The target was an SCP2 domain-containing protein from Actinomycetes.

Target sequence: MANEEECRAALDLIRARLAKVHPELFAEHVVERTISCRISDLGLTLHSAIHRGGLDPFEPAEDARPAQVRLTVSSDDLVALANDELHAAKAWATGRLKVEAGFRDLLRLRKLL

Starting minibinder: SDEEEDRYYKVVFFAFLLPRLGAGEVAREIVKEARESREKAIELVEKLLKEFRENNGNEEVIEALEAILEILQEN

Predicted structure:
């Protein structure tokens, strides 16, 4: 069971990897979307947004509005995703990662995967 | 390989959009072919795209098929 500090560090590693692998997605085209990551075993939800400049740091929200893209994952699986020990599509297929988004936003995830 | 497995699960992810659009049988065929042969899955998806486009098929199905094709064709 990872703690909040470890989960935040995991999210920062994932952000860095996305910026490195798909810089053109962030630089070329921006439709701002709010994103949340619920860490199921910690009862903690961290919020971010995707912009032209990249993916914001994940922070506790002062505003409880639902994010447009909502992810749910355990603390240990989040760390595994960050360490490239678990891949996102496989995690989804095996029930370890839940993804809630509109149809158009789900299609856009193809560019981030 | 890890790359081939990852590509397959990405195909499955986007194929699962199709049942919600009334195209579940199409999804099942794509997943089956993608598991067995990347090249045959590409041929199947290209054929389906042509058929849907020519027959004014559901635009969301076409968009999902386009996403699947892009994944299959990535290196």
């Amino acid at each position: 069971m990872a703690n909040e500090e470890e989960c935040r560090a995991a999210l920062d590693l994932i952000r860095a990897r996305l910026a490195k692998v798909h810089p053109e997605l962030f630089a070329e085209h921006v439709v701002e979307r709010t994103i949340s990551c619920r860490i199921s075993d910690l009862g903690l939800t961290l919020h971010s947004a995707i912009h032209r400049g990249g993916l914001d740091p994940f922070e506790p929200a002062e505003d409880a509005r639902p994010a447009q893209v909502r992810l749910t994952v355990s603390s240990d699986d989040l760390v595994a995703l960050a360490n490239d020990e678990l891949h996102a599509a496989k995690a989804w297929a095996t029930g370890r990662l839940k993804v809630e988004a509109g149809f158009r936003d789900l299609l856009r995830l193809r560019k981030l995967l | 390989s890890d790359e081939e497995e990852d590509r397959y699960y990405k195909v499955v992810f986007f194929a699962f959009l199709l049942p919600r659009l009334g195209a579940g049988e199409v999804a099942r065929e794509i997943v089956k072919e993608a598991r067995e042969s990347r090249e045959k899955a590409i041929e199947l998806v290209e054929k389906l795209l042509k058929e849907f486009r020519e027959n004014n098929g559901n635009e969301e199905v076409i968009e999902a098929l386009e996403a699947i094709l892009e994944i299959l064709q990535e290196n």

All structures, and all verdicts on whether a replacement helped, hurt or left binding unchanged, were computed rather than measured.

## Candidate 1: E60K and E63L

Making E60K and E63L in the binder's fourth helix left predicted binding about the same. Position 60 lay against target F103 with either side chain. Position 63 traded a salt bridge to target R104 for nonpolar contact with F103 and L107, perhaps an even exchange. The starting design remained the template.

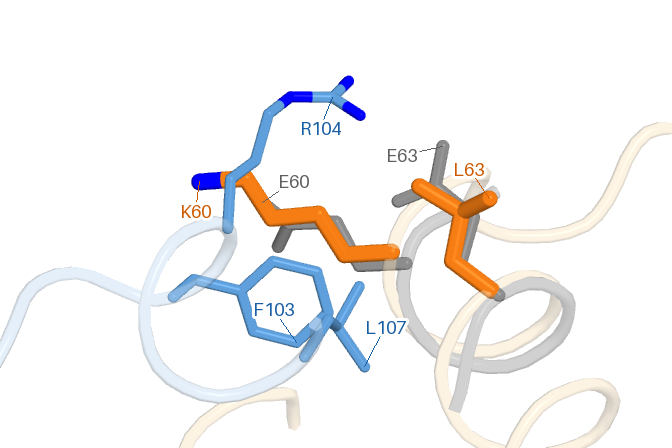
E60K and E63L near target F103, R104 and L107, with old side chains gray, new ones orange and target residues blue. Only one of the repeated predictions is pictured each time, with dashes for its possible hydrogen bonds; the description keeps to bonds found in a majority of the models.

## Candidate 2: Y9T and K10M

The first-helix pair Y9T and K10M was strongly disfavored by the calculation. Y9 had rested on target A89, K90 and A93, while K10 touched target A89 and L113 and hydrogen-bonded to the latter's backbone. The candidate could not be placed reliably, leaving its new contacts unknown.

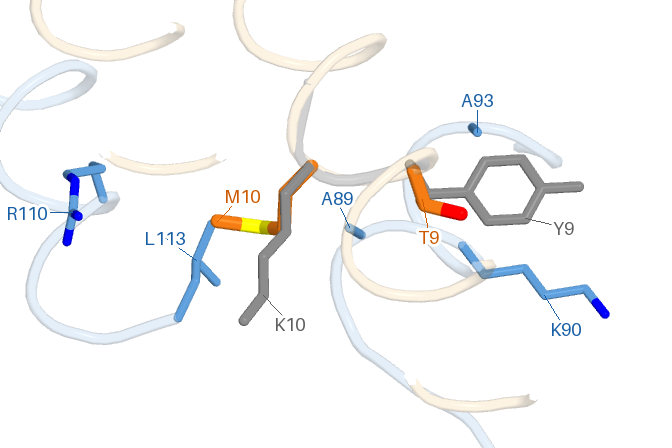
Y9T and K10M overlaid on the template's pose, with target A89, K90, A93, R110 and L113.

## Candidate 3: E63L

Alone, E63L came out roughly level in the prediction and was not kept. Leucine met target L107 in place of the salt bridge to R104, and binder E70 gained a bridge to target K111. The original charge pair therefore seemed replaceable.

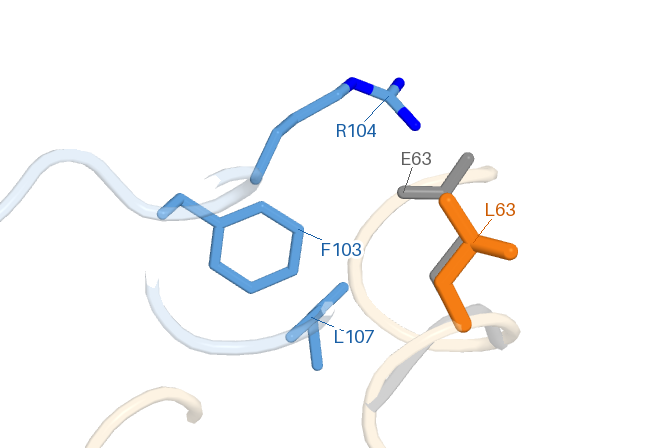
E63L beside target F103, R104 and L107.

## Candidate 4: E5R

E5R was predicted to diminish binding sharply. The first-helix glutamate had lain against target K90 and formed a salt bridge with it. No dependable complex emerged with arginine, plausibly because an attractive pair had become two neighboring positive charges.

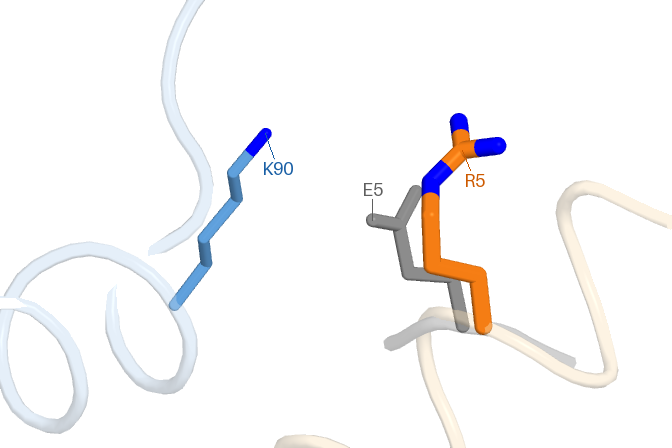
E5R next to target K90.

## Candidate 5: D6N and A67V

Together, D6N and A67V were predicted to boost binding, giving a new template. In the first helix, D6 had only grazed target H87 and A89, whereas N6 settled against H87. In the fourth, the larger valine made fuller contact with target L107 and R110. Binder D2 also gained a hydrogen bond to target H87. A closer fit at either site could explain the gain.

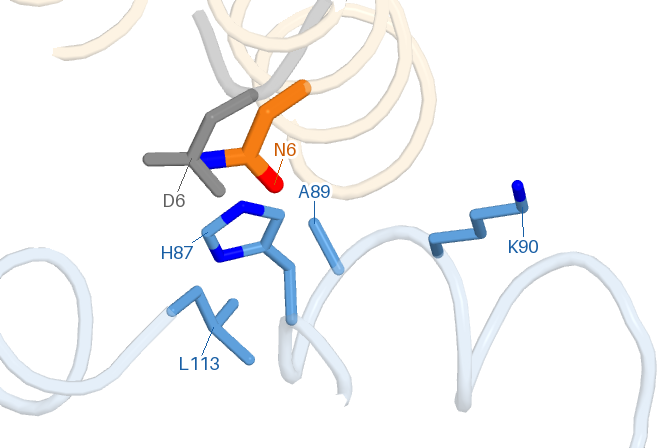
D6N with target H87, A89, K90 and L113.

## Candidate 6: Y9E

The Y9E candidate was expected to be a much weaker binder, and its position on the target was uncertain. Tyrosine's ring had covered target A89, K90 and A93. Although glutamate could in principle pair with that lysine, the result suggested that broad coverage of the alanines mattered more.

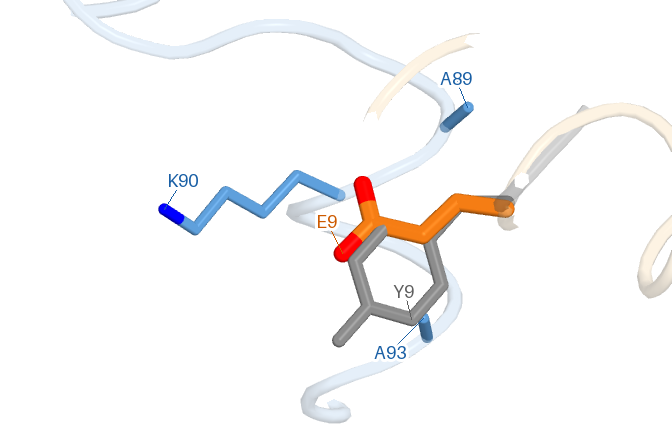
Y9E facing target A89, K90 and A93.

## Candidate 7: L21V

The calculation favored L21V, which joined the template. The smaller first-helix side chain still touched target F103, and neighboring binder R20 gained a hydrogen bond to the backbone of target A101. Trimming the leucine may have let this part of the helix sit better.

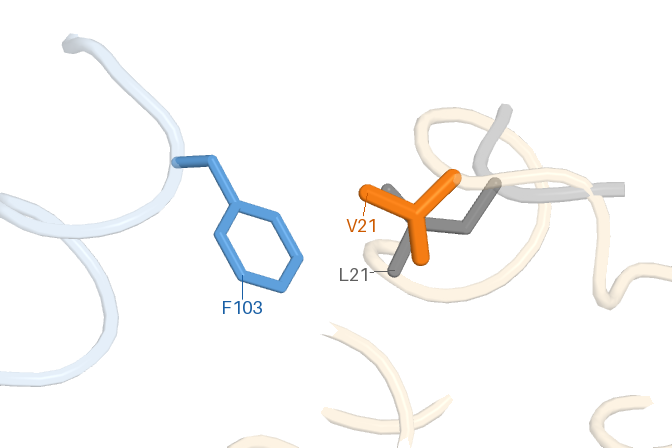
L21V beside target F103.

## Candidate 8: Y9D and L17F

Y9D with L17F came out far behind in the prediction, without a trustworthy binding arrangement. Aspartate removed the ring covering target A89, K90 and A93, while phenylalanine added bulk where binder L17 had met target F103, L106 and L107. Given Y9E, losing tyrosine might have sufficed, so the effect of L17F remained unclear.

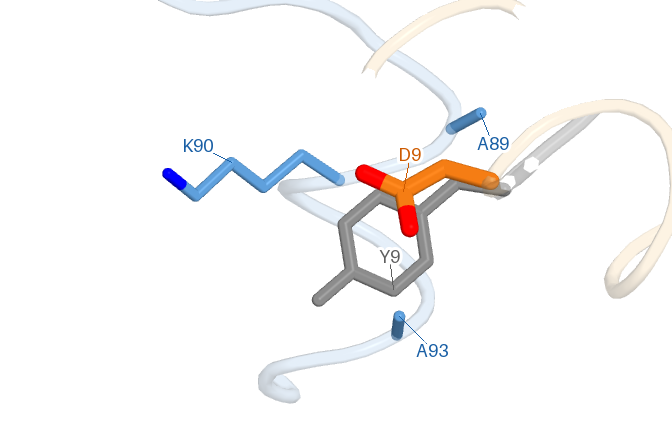
Y9D with target A89, K90 and A93.

## Candidate 9: K10Y and F14I

Combining K10Y and F14I was predicted to diminish binding greatly. In the template, K10 reached target A89 and L113, and F14, a helical turn away, lay against target L107, R110 and L113. Isoleucine may have been too small to span that patch, but the paired replacements and an unreliable complex left the cause open.

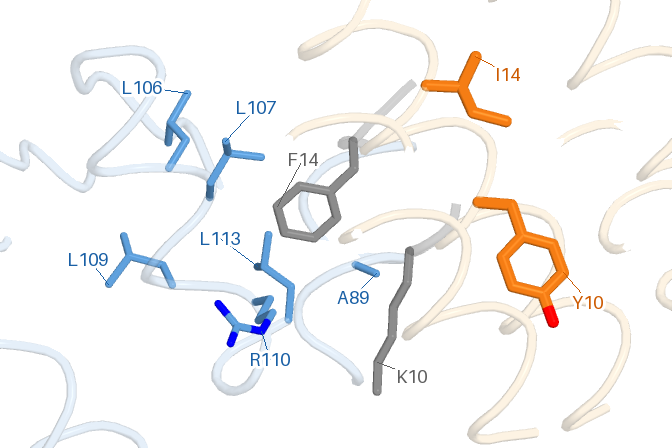
K10Y and F14I superposed on the template's pose, with target A89, L106, L107, L109, R110 and L113.

## Candidate 10: E70S

E70S made little difference to predicted binding, so the template stood. The fourth-helix salt bridge to target R110 became a hydrogen bond, and binder F13 lost contact with target V99. A neutral polar group apparently served about as well as a charge here.

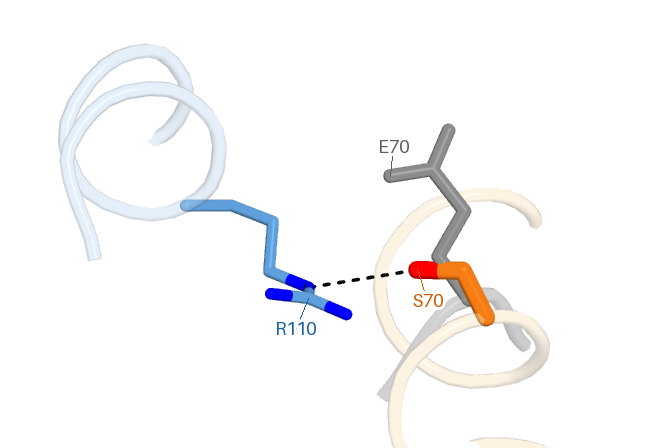
E70S near target R110.

## Candidate 11: L17I

L17I was disfavored by the calculation. Both isomers touched target F103, L106 and L107, so the contacts did not explain the drop. Isoleucine branches closer to the backbone and may have fitted this nonpolar patch less comfortably.

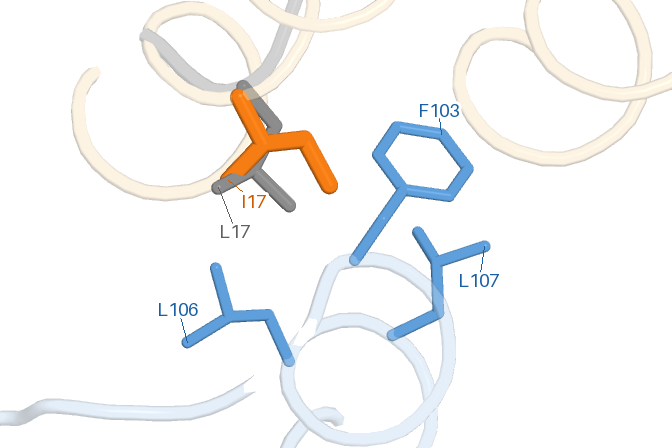
L17I among target F103, L106 and L107.

## Candidate 12: L17Y

With L17Y, the design was expected to be a far weaker binder. Tyrosine kept contact with target F103 and L106 but lost L107, and binder R20 lost its hydrogen bond to target A101. New contacts from binder F14 to target L106 and binder E70 to target R110 did not compensate. A large ring with a polar tip probably disturbed a site suited to leucine.

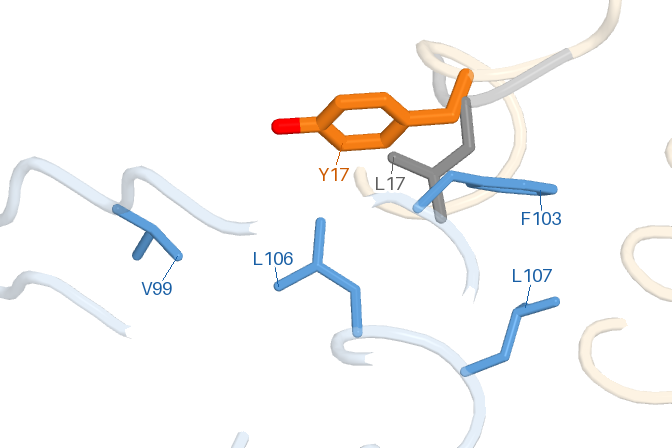
L17Y with target V99, F103, L106 and L107.

## Candidate 13: K10E and E63L

K10E plus E63L came out ahead in the prediction and became the template. Position 10 gave up target L113 but kept A89, nestled against H87 with a hydrogen bond, and formed a salt bridge with R110. Binder L63 only brushed target R104 and L107, while binder E60 took over the bridge to R104.

Elsewhere, binder F14 gained contact with target L106, and binder I71 with target R110. Binder F13 and F14 left target L113, and binder D2 lost its bond to target H87. The earlier neutrality of E63L pointed to the new negative charge near R110 as the likelier cause, though K10E was never tried alone.

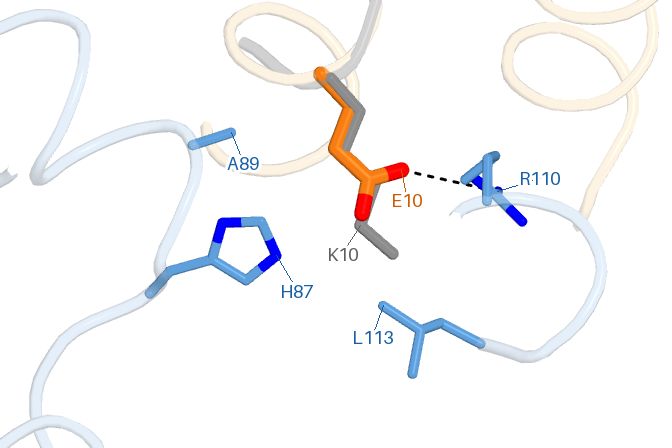
K10E with target H87, A89, R110 and L113.

## Candidate 14: E60K and V67A

The calculation strongly disfavored E60K with V67A. Lysine still touched target F103 but lost the bridge to R104, and alanine scarcely reached target L107 and R110. Binder E5, F14 and A64 also lost packing against target K90, L106 and F103, respectively. E60K had been tolerated in candidate 1, but E60 had since acquired its salt bridge, so either replacement could have contributed.

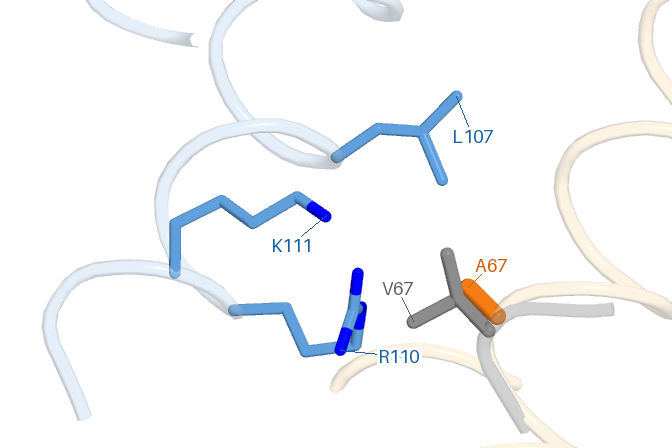
V67A beside target L107, R110 and K111.

## Candidate 15: F16L and I71P

F16L and I71P together fell far behind in the prediction. Position 16 still touched target W92, and position 71 target R110. However, binder E10 lost its bridge to R110, and binder F14 and A64 parted from target L106 and F103, respectively. Proline, lacking a backbone hydrogen-bond donor, may have distorted the fourth helix, and leucine may have matched the tryptophan less well.

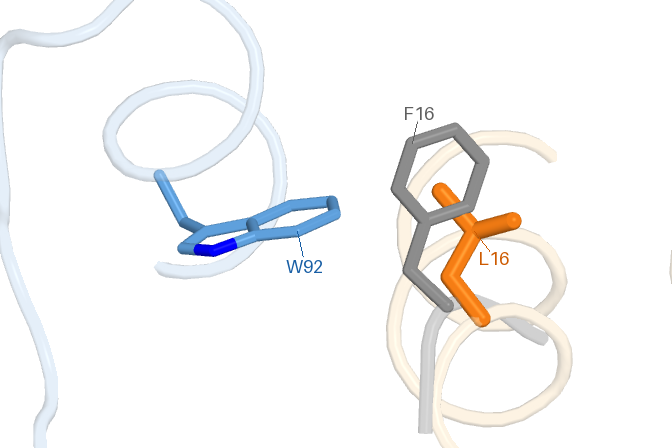
F16L against target W92.

## Candidate 16: Y9R and L17V

Y9R with L17V was expected to give a much weaker binder, and no reliable placement was found. Arginine put a positive charge where tyrosine had covered target A89, K90 and A93, while valine shortened the side chain that had reached target F103 and L106. Earlier single replacements suggested that both positions were sensitive.

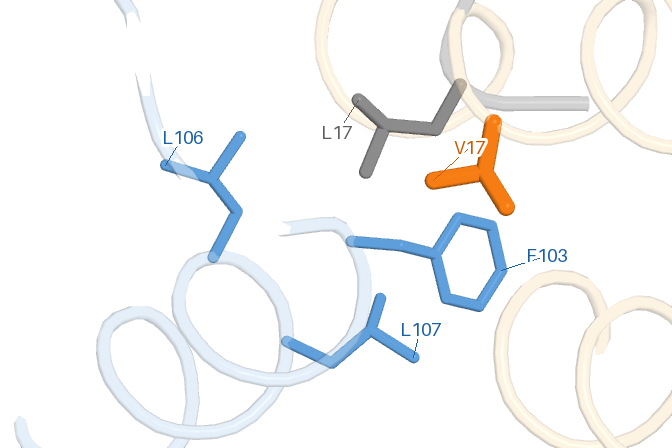
L17V laid onto the template's pose, with target F103, L106 and L107.

## What the target wanted

Candidate 13 was the best design overall, carrying D6N, K10E, L21V, E63L and A67V, and was predicted to bind far better than the starting design.

Final sequence: SDEEENRYYEVVFFAFLLPRVGAGEVAREIVKEARESREKAIELVEKLLKEFRENNGNEEVILALEVILEILQEN

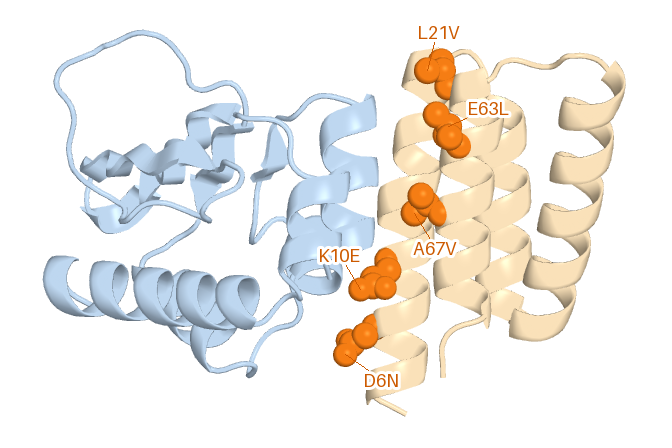
The final complex, with the target pale blue, the binder pale orange and side chains that differ from the start as orange spheres.

The predictions favored a largely aromatic and nonpolar face on the binder's first helix. Y9 covered target A89, K90 and A93, while binder V12, F13 and F16 gathered around target W92. Binder F14, L17 and V21 spread over the patch formed by target F103, L106 and L107, with leucine preferred at 17 and valine at 21. From the fourth helix, V67 reached target L107 and R110 more fully than alanine.

Around this core, the favored design met target H87 with polar N6 and E10, and offered glutamates to the target's positive residues: E5 to K90, E10 and E74 to R110, E60 to R104, and E70 to K111. Binder positions 63 and 70 tolerated losing their charge. The predictions argued against reversing the charge at 5, giving up tyrosine at 9 or reshaping leucine at 17. Less certainly, since the evidence came from pairs, they also discouraged shrinking F14, F16 or V67, or putting proline in the fourth helix.